# Fitting a minibinder to a loop of lactoylglutathione lyase

The surface at stake on lactoylglutathione lyase is a long loop carrying a tryptophan and two prolines, next to a strand with methionine and phenylalanine side chains. Charged residues line its edges, and a helical minibinder of 64 residues lies across it. All structures and binding effects described here come from a prediction model, not from the bench.

Target: MRYLHTMIRVVDLDASIKFYTQGLGFKLVKKNDYEADRFSLAFLEADQDEGRSTQIELTHNWDTKSYERGNAYGHVAYAVDSIDELQAKLKQAGYDLSWGPGKTPDGKTKMAFVDDPDGYEIELLEYR

Starting binder: RMTRAQAAARFREFMDERGKPYTDHDVEVFLAWYDGSEAEDDDKYIRHHADRWNEPVFQIYKNQ

Backbone model:
């Protein structure tokens, strides 16, 4: 068994693609429009996941303007080499962290959160 | 940067605004997180920490 992707529904596909590519440095792998069914799919992968096919799938239903995310879903997490460098990249693209940067009370783990355009939480951790 | 007393007061205020219960120990646990903050805006950091207080990552350090 191998993990392939997590799918999330987004209200503005172009805004989401911009956030993941320009904000987080992800690569857009594939984007398809399904005109008869009136939806689009975009597949993106993190920079260090290149060639692993471990991706995020963005689903845009053309006629949907809002979603009820609920309170049960938490977040996905990514290991990053430097939160400070990522924050600088996020700011250059017009975004910022939604929490942090900060260290855990034991001083061992530097971490942050960022929210995507639809409010999906992304946890960022400096793991080596 | 706020003093620890100022940060504690802001955390209590944000928790009260959200109707979230907390103990004096919870404030000390928050202050341990605050000591590790590298955020540019202390008020934003504390407010967002209060928003996420119930997340598992912030709760697990209550028992240290």
């Amino acid at each position: 068994m191998r993990y392939l992707h997590t799918m999330i529904r987004v209200v503005d596909l172009d805004a989401s693609i911009k956030f993941y590519t320009q904000g987080l440095g992800f690569k857009l792998v594939k984007k398809n429009d399904y005109e008869a069914d009136r939806f689009s799919l975009a597949f993106l992968e993190a920079d260090q996941d290149e060639g692993r096919s471990t991706q995020i799938e963005l689903t845009h239903n053309w006629d949907t303007k809002s979603y009820e995310r609920g309170n049960a879903y938490g977040h996905v997490a990514y290991a990053v080499d430097s939160i400070d460098e990522l924050q600088a990249k996020l700011k250059q693209a017009g975004y910022d962290l939604s929490w942090g940067p900060g260290k855990t009370p034991d001083g061992k783990t530097k971490m942050a959160f960022v929210d995507d355009p639809d409010g999906y939480e992304i946890e960022l951790l400096e793991y080596r | 940067r706020m003093t620890r007393a100022q940060a504690a007061a802001r955390f209590r205020e944000f928790m009260d605004e959200r109707g979230k219960p907390y103990t004096d120990h919870d404030v000390e646990v928050f202050l341990a997180w605050y000591d590790g903050s590298e955020a540019e805006d202390d008020d934003k950091y504390i407010r967002h920490h209060a928003d996420r207080w119930n997340e598992p990552v912030f709760q697990i350090y209550k028992n240290q």

Each design mutates the baseline, meaning the best binder so far. Residues mentioned with numbers up to 64 are the binder's, and higher numbers are the target's.

## 1. What does A39Q do?

Loop residue A39 makes a backbone hydrogen bond to target P101. With glutamine, the design is far inferior by the score. No reliable pose emerges, perhaps because this close backbone approach leaves little room for a longer side chain.

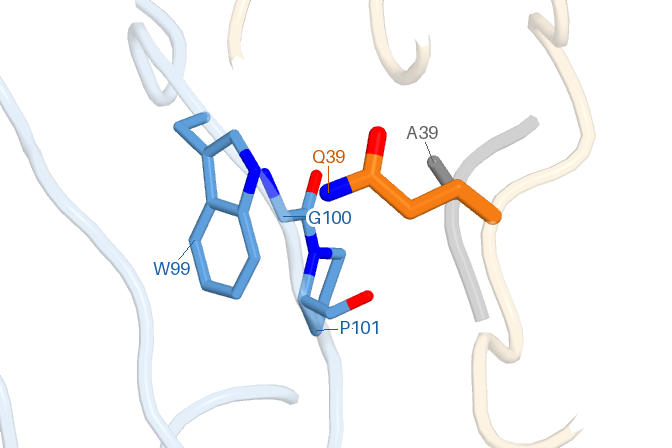
A39Q overlaid on the baseline pose near W99, G100 and P101, with the old side chain gray, the new one orange and target residues blue. Each close-up shows one of several predicted models, with close polar atoms joined by dashes; only those that persist from model to model count as bonds in the text.

## 2. How does G36N fare?

G36, in helix 2, pairs its backbone with that of target K103. The mutant is expected to be a much stronger binder and becomes the baseline. Asparagine keeps that bond, rests against K103 and adds hydrogen bonds to the T104 and P105 backbone. Its short amide probably suits the loop's exposed peptide groups.

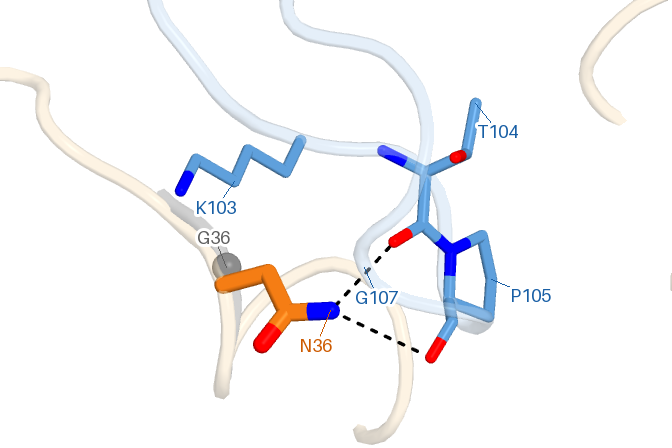
G36N beside target K103, T104, P105 and G107.

## 3. What about V29Y with K62R?

Neither V29 in helix 2 nor K62 in helix 4 touches the target consistently. The pair is superior by the score and is carried forward. Y29 only grazes P105, and R62 makes no lasting contact. Y61 picks up D106 while W33 loses K103, but these shifts do not clearly explain the gain.

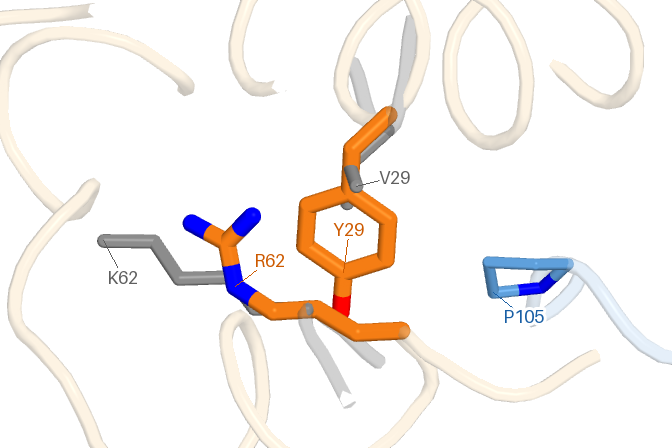
V29Y and K62R, with target P105.

## 4. What comes of E38K, K44R and R52Q?

Loop residue E38 contacts P101 and forms a salt bridge with K110. In helix 3, K44 pairs with D96, while R52 bridges D115 and E121 and touches S98, W99 and F113. A much weaker binder is expected. The model cannot place it confidently. Reversing one charge and removing another may spoil the charge matching, though no mutation is isolated.

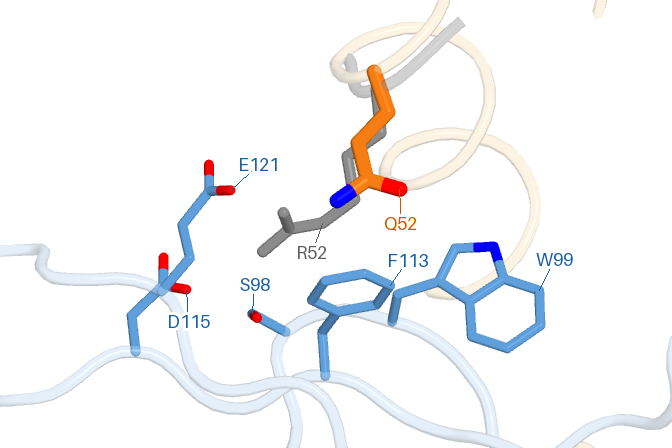
R52Q overlaid on the baseline pose near target S98, W99, F113, D115 and E121.

## 5. How do V57S, F58Y and Q64R fare?

In helix 4, V57 and F58 lie against M111 and F113, and F58 also meets W99. Terminal Q64 has no stable partner. By the score, this design is far inferior, and its pose is uncertain. Two new hydroxyls may suit this greasy patch poorly, but the three effects cannot be separated.

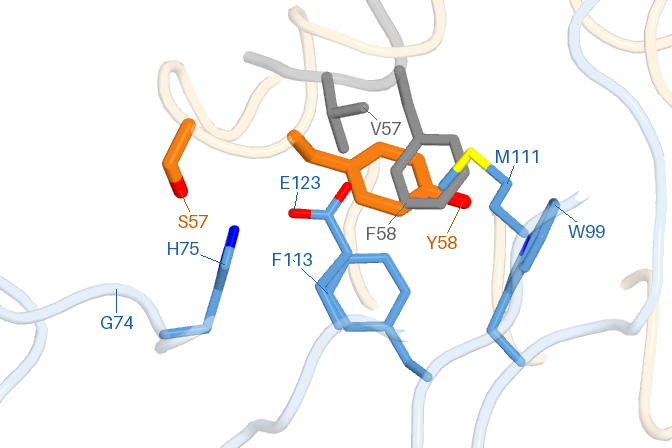
V57S and F58Y overlaid on the baseline pose near target W99, M111 and F113.

## 6. What does H48F do?

H48, in helix 3, hydrogen bonds to the S98 backbone and sits against S98 and W99. This mutant is expected to bind far more weakly. Phenylalanine cannot make that bond, but without a trustworthy pose the cause stays open.

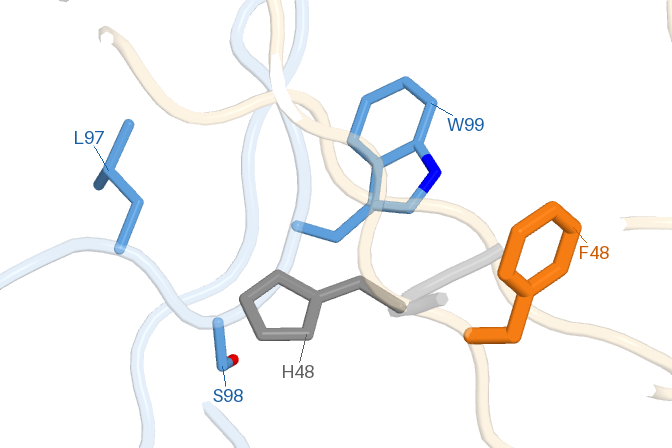
H48F overlaid on the baseline pose near target L97, S98 and W99.

## 7. What about W33F, N36G and R52H?

W33, in helix 2, spans W99, T104, P105 and M111. N36 bonds to the loop's backbone, and R52 bridges D115 and E121. The combination is far inferior by the score. F33 retains only W99 and P105, G36 merely brushes the loop, and H52 makes a hydrogen bond to E121. Undoing G36N probably accounts for some of the loss.

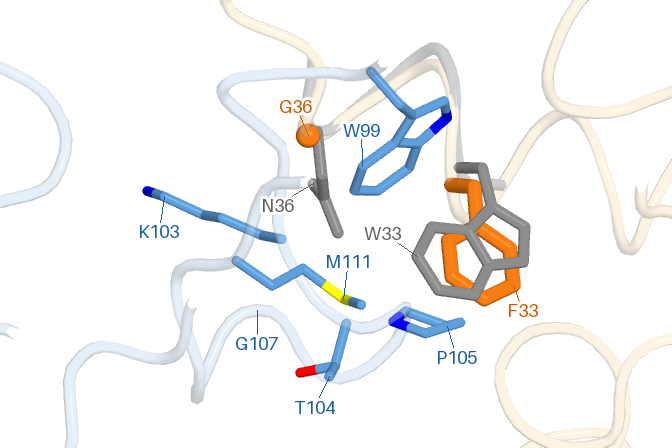
W33F and N36G near target W99, K103, T104, P105 and M111.

## 8. How does K44I fare?

K44 forms a salt bridge with target D96. Isoleucine gives what is expected to be a much weaker binder. It finds no lasting partner, and N36, E38 and R52 also lose contacts. A long, flexible, polar side chain seems to fit this edge better than a branched hydrophobic one.

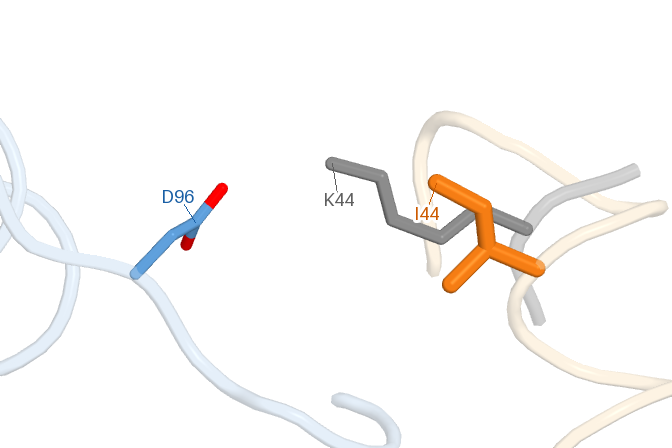
K44I beside target D96.

## 9. What does A32W do?

A32, in helix 2, rests on target P105. The score rates the tryptophan version far inferior. The large ring still touches only P105, while R52 loses its S98 and W99 contacts and K44 gains contacts with L97 and S98. The extra bulk may shift how the binder sits.

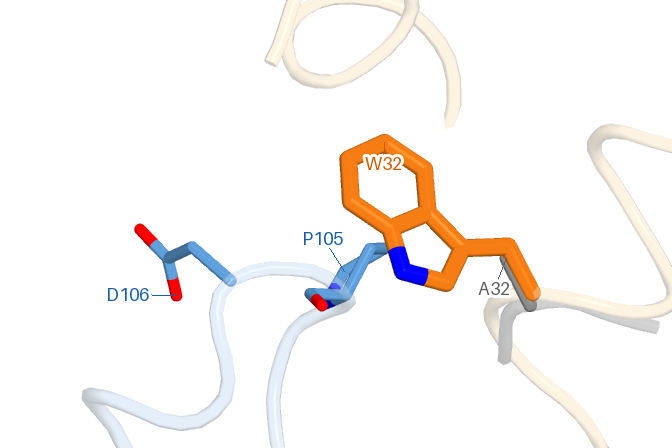
A32W near target P105 and D106.

## 10. What comes of K44E, F58V and Q64L?

K44 pairs with D96, F58 covers W99, M111 and F113, and Q64 has no regular contact. Binding is expected to be far weaker, and no dependable pose appears. Acid facing acid at D96 and a smaller side chain at 58 are both plausible causes.

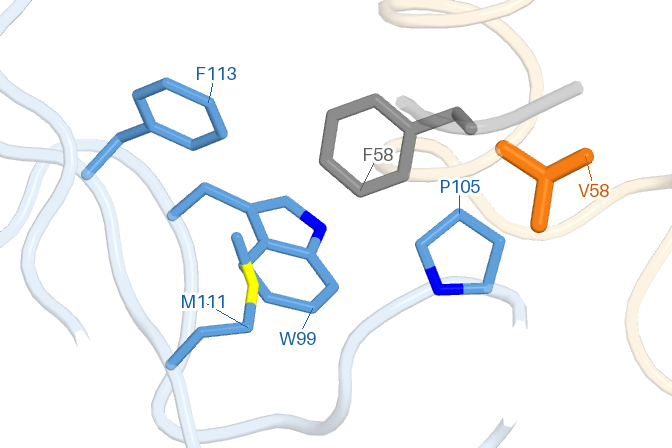
F58V near target W99, P105, M111 and F113.

## 11. How does Y45I fare?

Y45, in helix 3, lies over W99 and G100. The design comes out far inferior by the score, with no settled pose. Branched isoleucine probably cannot cover this stretch as a flat ring does.

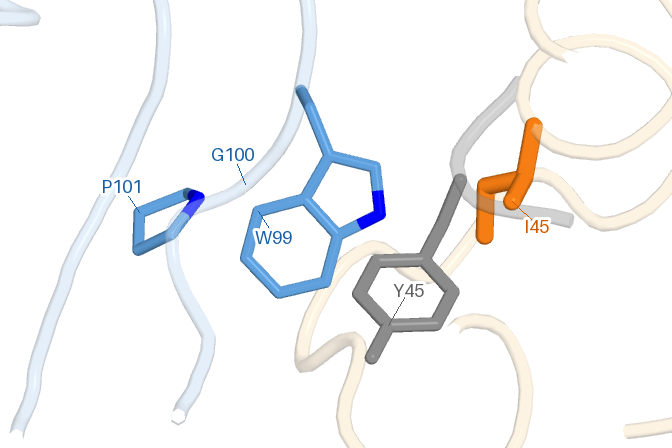
Y45I near target W99, G100 and P101.

## 12. What about H48Q, E55L and F58I?

H48 contacts S98 and W99, loop residue E55 sits near the like-charged E121, and F58 covers W99, M111 and F113. Together, the mutations are expected to make a much weaker binder. Q48 keeps its packing without the hydrogen bond, L55 reaches F113, and I58 retains only W99. Removing a likely repulsion is not enough here, and the individual costs are unknown.

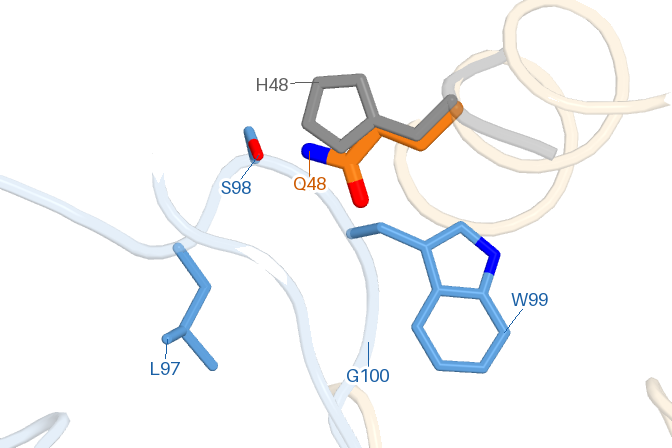
H48Q near target L97, S98, W99 and G100.

## 13. What does H49W do?

H49, in helix 3, both touches W99 and hydrogen bonds to it. By the score, the mutant is far inferior. W49 hardly meets W99, and R52 loses its packing there too, suggesting that the double ring is too bulky.

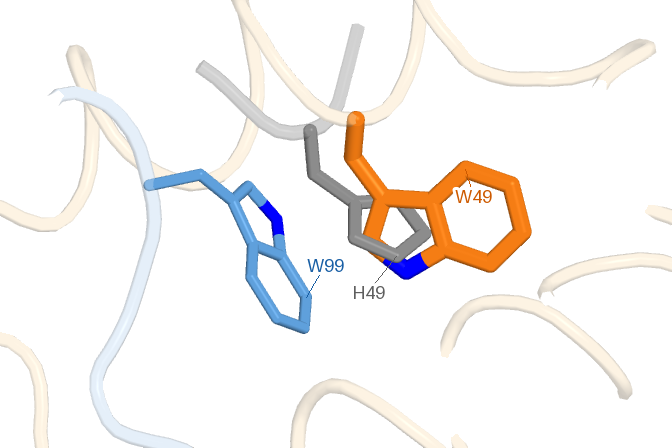
H49W beside target W99.

## 14. How do Y45M and Y61F fare?

Y45 covers W99 and G100, while Y61 in helix 4 touches T104, P105 and D106. A weaker binder is expected. F61 keeps the same partners, but M45 loses G100, and N36 drops its bond to P105. The missing ring at 45 is a plausible cause, though not tested alone here.

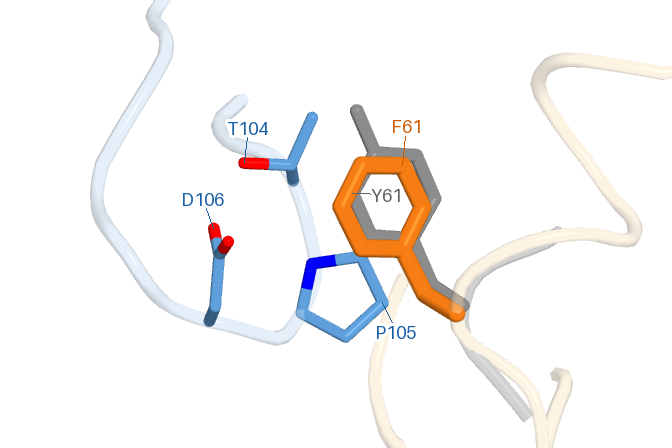
Y61F near target T104, P105 and D106.

## 15. What comes of H48F, H49M and V57T?

H48 hydrogen bonds to S98 and H49 to W99, and V57 lies against M111 and F113. This design is superior by the score and becomes the baseline. F48 spans S98, W99 and F113, M49 rests on W99, and T57 keeps F113. Nonpolar packing may offset the lost histidine hydrogen bonds and K44 salt bridge. Since H48F alone fares badly, its effect apparently depends on one or both companions.

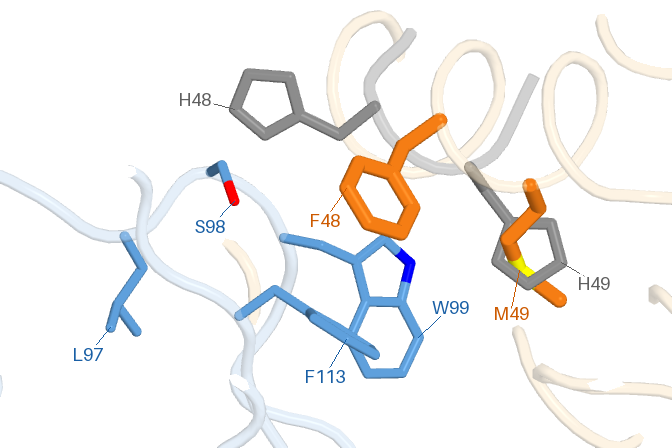
H48F and H49M near target L97, S98, W99 and F113.

## 16. What about Y45F with F48R?

Y45 covers W99 and G100, with a backbone hydrogen bond to W99, and F48 spans S98, W99 and F113. The pair is expected to bind more weakly. F45 preserves those contacts. R48 keeps W99 but trades S98 and F113 for salt bridges to D115 and E121. Packing may matter more than charge here, although the lost tyrosine hydroxyl could contribute.

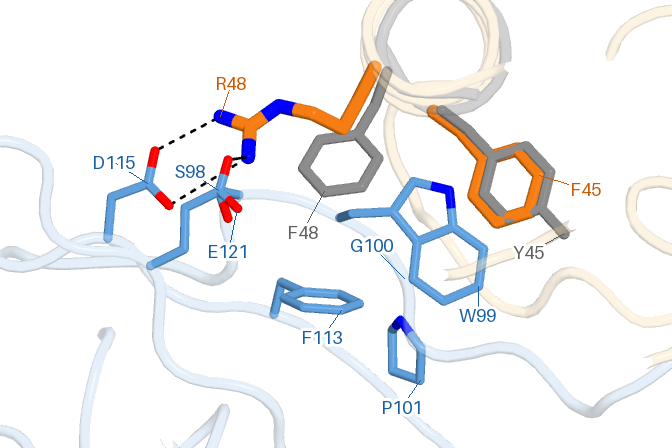
Y45F and F48R near target S98, W99, G100, F113, D115 and E121.

## What this target wants

Design 15 is the best overall, carrying V29Y, G36N, H48F, H49M, V57T and K62R. It is far superior to the start by the score, with a confidently predicted interface.

Final binder: RMTRAQAAARFREFMDERGKPYTDHDVEYFLAWYDNSEAEDDDKYIRFMADRWNEPTFQIYRNQ

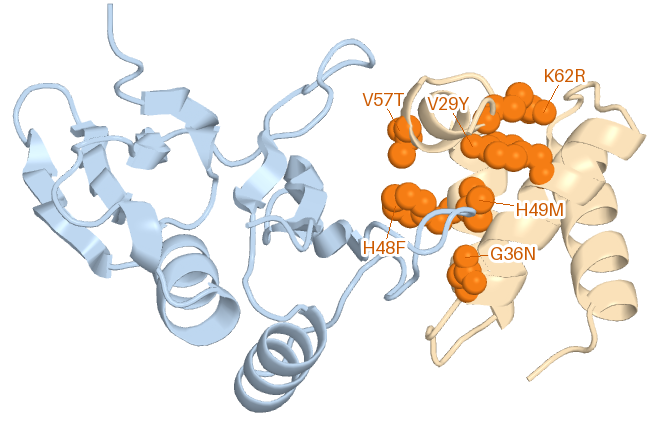
The final complex, with the target pale blue, the binder pale orange and mutated side chains as orange spheres.

The predictions favor surrounding target W99 with aromatic and nonpolar side chains: W33, Y45, F58, and F48 in the company of M49 and T57. F48 and T57 also cover F113, while W33 and Y61 meet T104 and M111. Along the target's loop, they favor asparagine at 36 for backbone hydrogen bonds and small residues at 32 and 39.

At the edges, the favored design keeps lysine at 44 beside L97 and S98, and pairs E38 with K110, E40 with K91 and R52 with E121, though those pairs are never tested singly. The predictions argue against extra bulk at 32 and 39, tryptophan at 49, isoleucine at 44, losing the ring at 45, and introducing F48 on its own.